The starting design was a 63-residue minibinder with two helices, set against the terminase small subunit from Bacillota. The target sequence may represent only one domain of that protein.

Target: MYDPLPRKAGNKLEKDRRISKEYKRIRKIYKDLPGPLLTLYEGLIERAAYMRVTLEDYEVDLDEGGYTEMFTQSINTPPYERERPVARLYNAMVKNYQVVMKQLADKLPEQSTADVSEEILRFAVGGKK

Starting design: SDAEDVARFDRMIERYQRLIRATVEIFLAQGDPERAAAFKRRSNERRLELIRIFREVRAARNQ

The binder lay mainly along the target's C-terminal helical stretch. Binder residues F9, M12, I13, Y16, L50, I53 and F54 covered a largely hydrophobic strip formed by target V116, I120, L121, F123 and A124. Alongside it, binder R15 and R46 formed salt bridges with target E119 and E118. Farther along the first helix, binder A22 and I26 met target I29, while F27 and Q30 rested against target E110 and A105, respectively. All structures and binding outcomes described here are computational predictions, and none has been measured.

## Trial 1: M12W

With M12W, the design was expected to be a much weaker binder than the incumbent, at this point the starting design. Binder M12, in the first helix, had fitted against target E119, I120 and F123. The tryptophan variant could not be placed reliably on the target, so its contacts are unknown. A rigid double ring was probably too bulky for a space that suited flexible methionine.

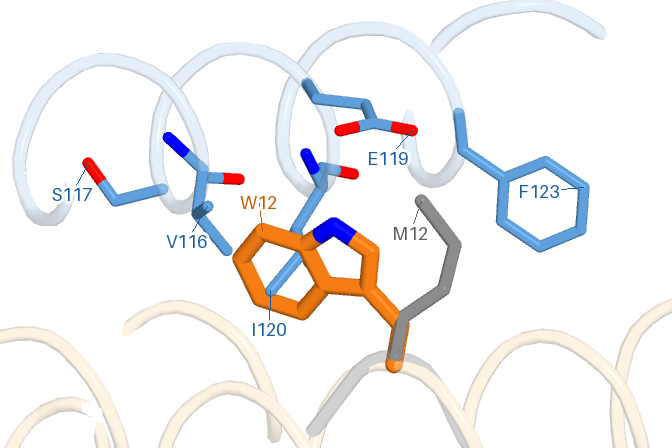
M12W laid onto the earlier pose near target E119, I120 and F123, with the old side chain gray, the new one orange and target residues blue. Dashes in these pictures mark polar contacts in a single prediction; the text goes by what most predictions agree on, which may be fewer bonds.

## Trial 2: F27Y

F27Y left the design's expected binding about the same. Binder F27 had leaned against target E110, and the tyrosine hydroxyl now donated a hydrogen bond to that glutamate. Binder R42 also gained a salt bridge with E110, while V57 lost touch with target V125. The new polar contacts brought no clear advantage in this setting, and the edit was not kept.

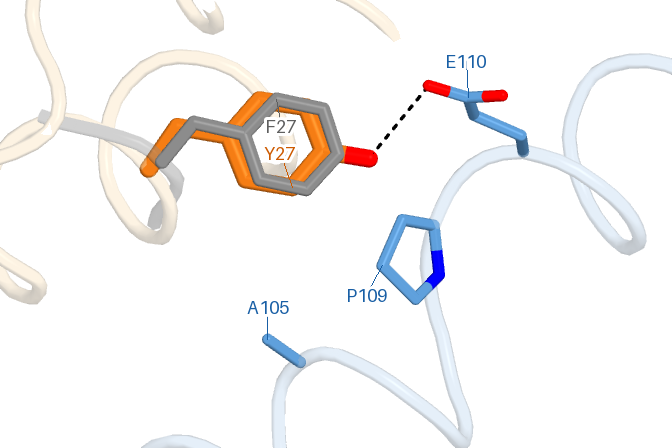
F27Y beside target A105, P109 and E110.

## Trial 3: K40H

The K40H variant was expected to bind about as well as the incumbent. Neither lysine nor histidine at this second-helix position made a lasting contact with the target, which fits the neutral result. Binder R42 again paired with target E110 and V57 again left target V125, so those shifts were not specific to the previous edit. The incumbent stayed.

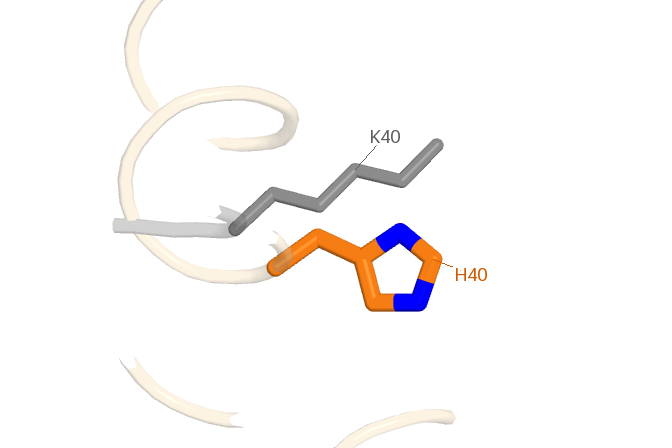
K40H, with no target residue close enough to be drawn.

## Trial 4: M12Y/R35S

M12Y/R35S was expected to make a much weaker binder, and was dropped. No dependable model of the complex emerged. The edits put an aromatic ring where methionine had met target E119, I120 and F123, and removed binder R35's salt bridges to target D106 and E110. Crowding at position 12 would agree with the tryptophan result, but the lost charge could have contributed too.

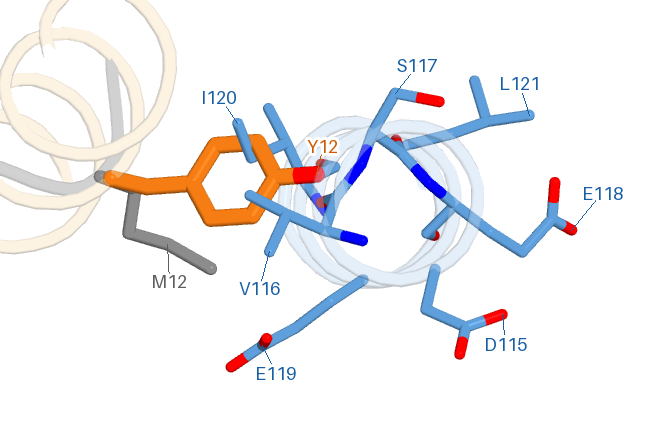
M12Y laid onto the earlier pose, near target V116, E119 and I120.

## Trial 5: R61T

No real change in binding was expected from R61T. Binder R61, near the end of the second helix, had only grazed target K128, and threonine made no persistent contact. Removing a positive charge near a lysine might seem helpful, but the two were probably too loosely associated for it to matter. Binder F27 picked up a contact with target A105, and the incumbent was retained.

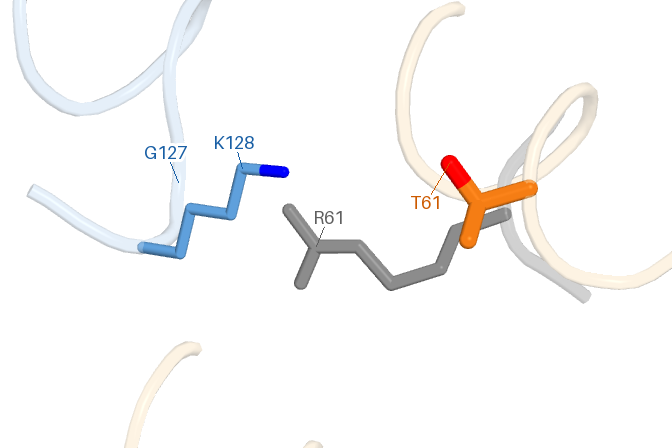
R61T near target G127 and K128.

## Trial 6: Y16N/R46F

Y16N/R46F gave what was expected to be a far weaker binder. Binder Y16 had stretched across target T113, V116, S117 and I120, a surface that small, polar asparagine could hardly cover. Phenylalanine, meanwhile, could not replace binder R46's salt bridge with target E118. The variant's position on the target was too uncertain to interpret, and either loss or both may have been responsible. Neither edit was kept.

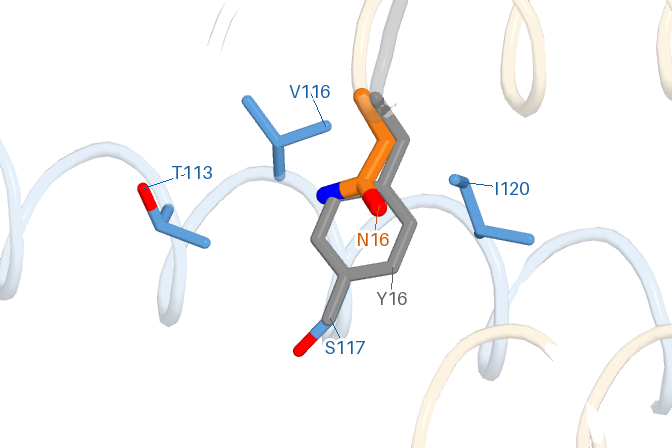
Y16N laid onto the earlier pose, against target T113, V116, S117 and I120.

## Trial 7: R8E

After R8E, the design was expected to be neither a stronger nor a weaker binder. Binder R8, early in the first helix, lay against target F123, and glutamate did likewise. The contact may have relied on the hydrocarbon stem that both side chains share. The starting design remained the incumbent.

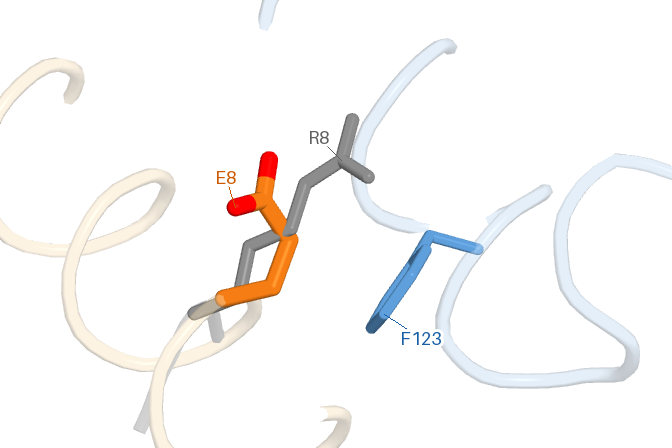
R8E next to target F123.

## Trial 8: L19Y

L19Y was expected to bind on a par with the incumbent. Binder L19 had touched target L33, T113 and V116, and tyrosine kept the latter two while exchanging L33 for S112. Binder R18 also lost its packing against target D32, and V57 its contact with target V125. This position apparently had room for a ring but gained nothing from it, so leucine stayed.

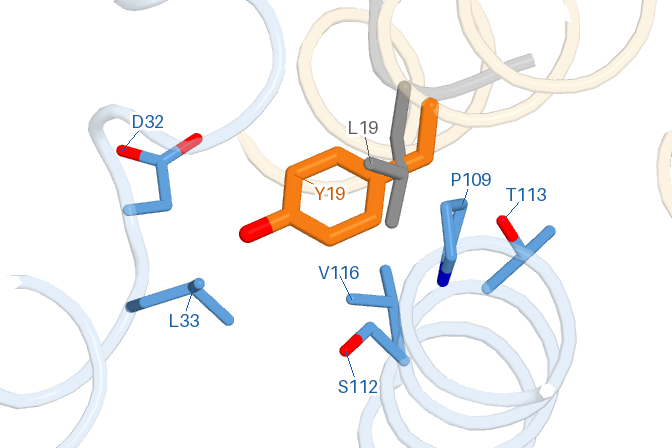
L19Y among target L33, S112, T113 and V116.

## Trial 9: F27L/Q30A

F27L/Q30A was expected to be a much stronger binder, and it became the incumbent. At the end of the binder's first helix, position 27 moved from target E110 to L108, pairing leucine with leucine. Position 30 moved from target A105 to M101 and K102.

The change spread along the helix. Binder L19 reached target I29 and T23 reached target L108. Binder R18 gave up its salt bridge with target D32, V57 slipped from target V125, and R15 came near the like charge of target K31. The smaller side chains plausibly let the helix settle onto a more hydrophobic surface, outweighing those costs, although this trial alone could not divide the credit between the edits.

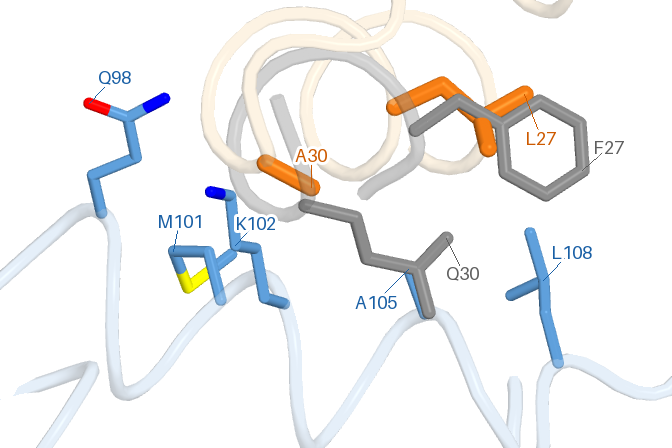
F27L/Q30A with the old binder laid onto the new pose, near target M101, K102, A105 and L108.

## Trial 10: L27Y

Adding L27Y produced what was expected to be a stronger binder still, and this became the incumbent. Tyrosine kept leucine's contact with target L108, extended to A105 and E110, and hydrogen-bonded to E110. Its ring and hydroxyl seemed well matched to a spot where hydrophobic surface borders an acid. Binder L19 traded target T113 for K28, and R35 lost a hydrogen bond to the backbone of target A105.

This design differed from the neutral variant of trial 2 only in having alanine at position 30 instead of glutamine. The comparison points to Q30A as the edit that opened the way, probably by allowing a pose in which Y27 could also reach L108.

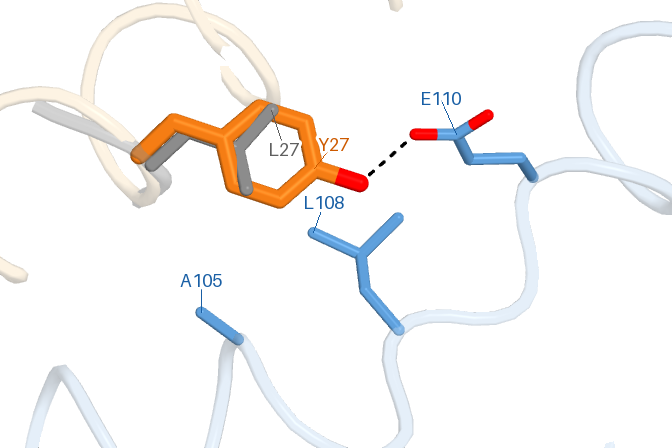
L27Y against target A105, L108 and E110.

## Trial 11: V57T

V57T made no appreciable difference to expected binding. Binder V57, late in the second helix, had only brushed target A124 and V125, whereas threonine sat more firmly against V125. The two side chains are similar in shape, and this peripheral contact had already come and gone with little apparent consequence. The edit was not adopted.

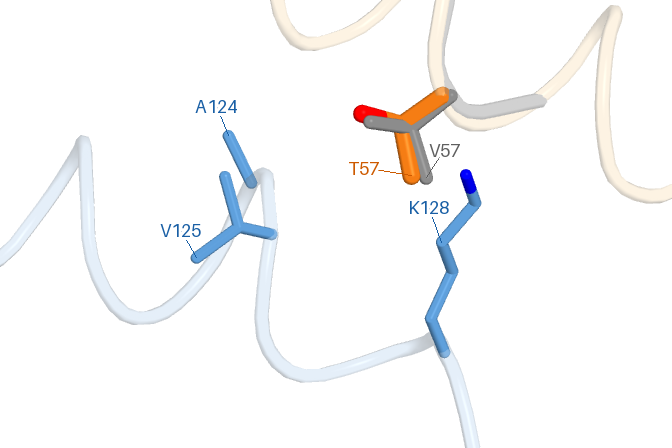
V57T near target A124, V125 and K128.

## Trial 12: A30N

With A30N, a much weaker binder was expected. Binder A30 had nestled against target M101 and K102, and asparagine replaced that fit with a hydrogen bond to the backbone of M101. Binder L19 lost target K28 and I29, T23 regained its original contact with target P109, and R15 moved away from target K31. The larger side chain seems to have pushed the helix back toward its starting position, at a cost the hydrogen bond did not repay. Alanine was retained.

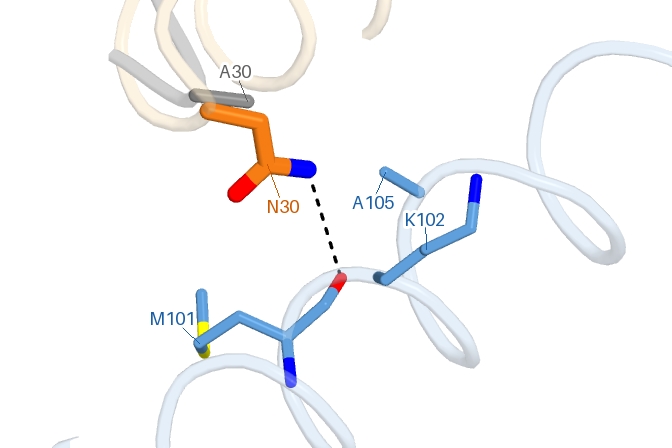
A30N with the old binder laid onto the new pose, beside target M101, K102 and A105.

## Trial 13: A30M/F39N

A30M/F39N was likewise expected to be a far weaker binder, and was discarded. Methionine left target M101 and K102 for A105, where glutamine had originally sat. In the second helix, binder F39 had covered target E110 and T113, but asparagine merely skimmed E110. Binder L19 again lost target K28 and I29, while T23 and I26 met target P109 and R35 paired with target D106.

The resemblance to trial 12 suggests that even a hydrophobic side chain can be too large at position 30. The loss of the F39 ring may, however, account for some or much of the decline.

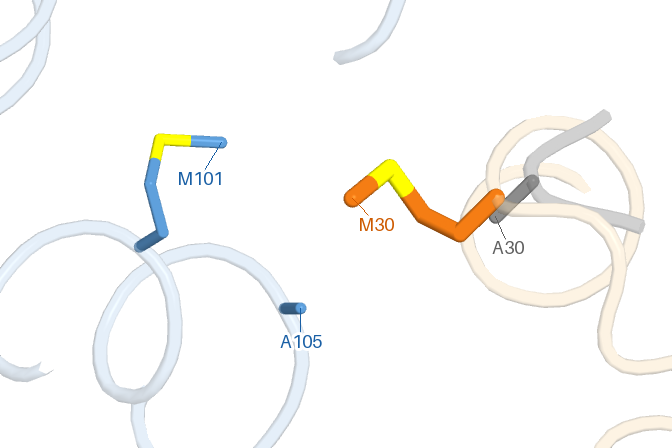
A30M with the old binder laid onto the new pose, near target M101 and A105.

## Trial 14: Y16F

The Y16F variant was expected to be a weaker binder than the incumbent. Phenylalanine preserved the ring's contacts with target T113, V116, S117 and I120, and binder I26 gained target L104. However, binder R46 lost both its hydrogen bond to target S117 and its salt bridge with E118. The tyrosine hydroxyl may have helped organize this polar cluster, although it showed no hydrogen bond of its own to the target. Y16 was kept.

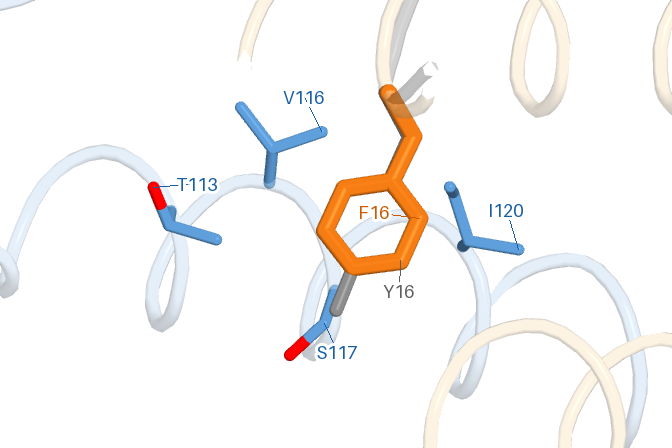
Y16F over target T113, V116, S117 and I120.

## Trial 15: R8E

R8E, now made on the incumbent carrying Y27 and A30, was expected to yield a weaker binder. Position 8 still touched target F123. Farther away, binder R35 lost its salt bridge with target E110, and L19 exchanged target K28 for T113. The local contacts do not explain why an edit that had been neutral in trial 7 was unfavorable here. Arginine stayed.

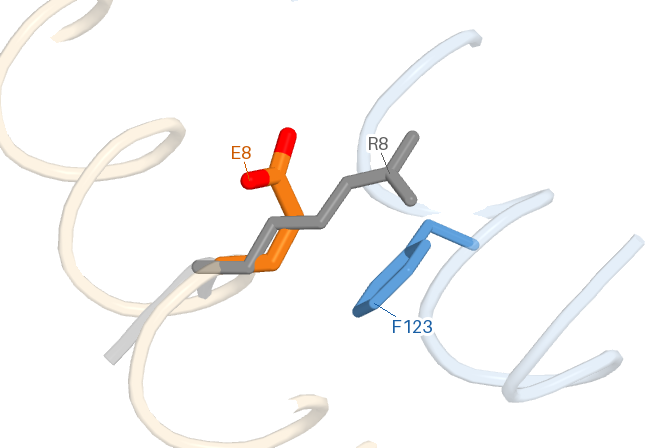
R8E alongside target F123.

## Trial 16: R15K/R46Y

R15K/R46Y was expected to be a much weaker binder. Binder R15 had lain against target V116 and paired with E119, while sitting near the positive charge of K31. Lysine kept only a faint touch on V116. Tyrosine at position 46 rested on target S117 without arginine's hydrogen bond to it or the salt bridge to E118, and binder L19 lost target K28.

Leaving both glutamates without their partners probably explains the decline, though the edits' shares cannot be separated. Notably, lysine preserved the charge at position 15 but not the salt bridge. The incumbent stood.

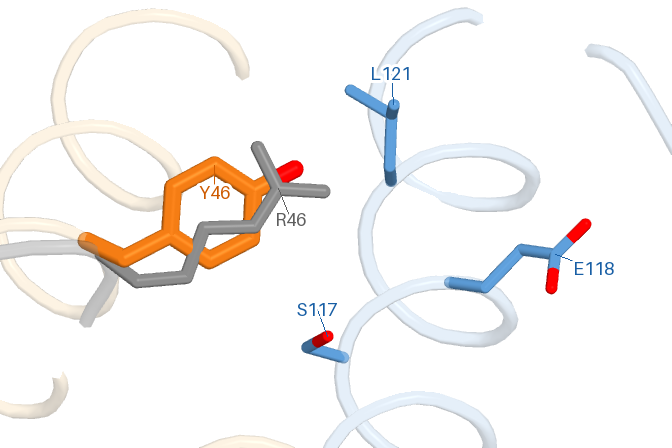
R46Y beside target S117, E118 and L121.

## Trial 17: K40H/V57T

For K40H/V57T, expected binding was essentially unchanged. Binder position 40 remained clear of the target, and threonine at position 57 only glanced against target A124 and V125, as valine had. The result agreed with the earlier trials of each edit alone, and neither was carried forward.

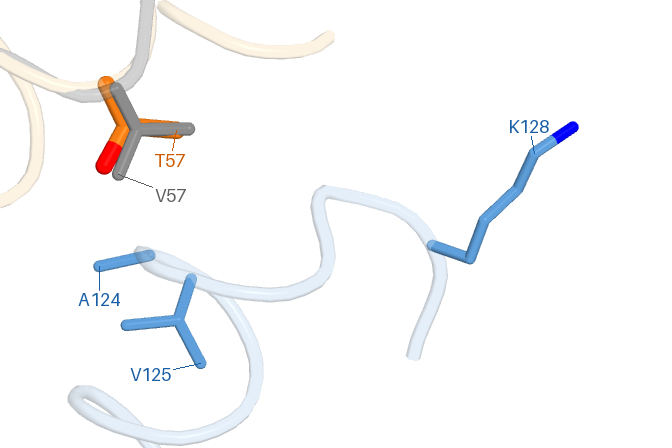
V57T at the side of target A124, V125 and K128.

## The resulting design

The best design was the incumbent from trial 10, which differed from the start by F27Y/Q30A. It was expected to be a much stronger binder than the starting design, and its interface was modelled with confidence.

Final design: SDAEDVARFDRMIERYQRLIRATVEIYLAAGDPERAAAFKRRSNERRLELIRIFREVRAARNQ

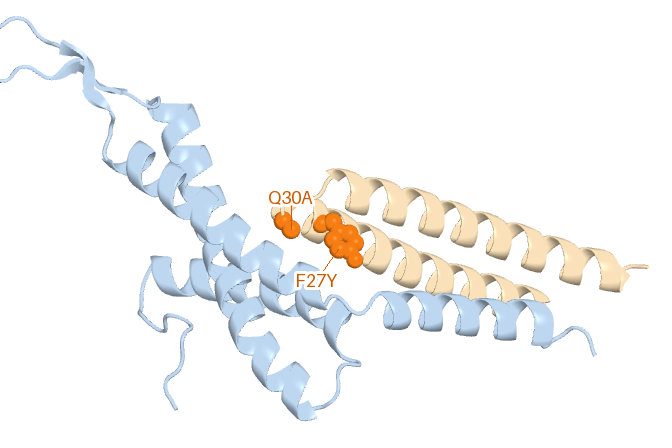
The whole final complex, with the target pale blue, the binder pale orange and the side chains that differ from the start shown as orange spheres.

## What the target wants

The predictions favor a binder that covers the target's strip from V116 to A124 while fitting closely against M101, K102, A105 and L108. At that second patch, they favor alanine at binder position 30 together with tyrosine at 27, whose ring reached L108 and whose hydroxyl bonded to E110. In this arrangement, binder I26 spanned target I29, Y30, M101, A105 and L108, A29 met target Y97 and M101, and E25 paired with target R25.

Along the strip, the models favor flexible methionine at binder position 12 and tyrosine, hydroxyl included, at 16. Binder F9, I13, L50, I53 and F54 supplied the surrounding hydrophobic contacts, but were never varied. The target's acidic residues appeared to suit arginines, with binder R15 at E119, R46 at E118, and R35 and R42 at E110. Support for keeping R15, R35, R46 and F39 came from contacts and paired edits, so their individual importance remains uncertain.

The predictions argue against large rings at binder position 12, larger side chains at 30, stripping the glutamates of their partners, and glutamate at 8 in the final design. The substitutions tried at 19, 40, 57 and 61 made little predicted difference. A new hydrogen bond was no guarantee of better predicted binding, and appeared to help only when the surrounding nonpolar fit was good.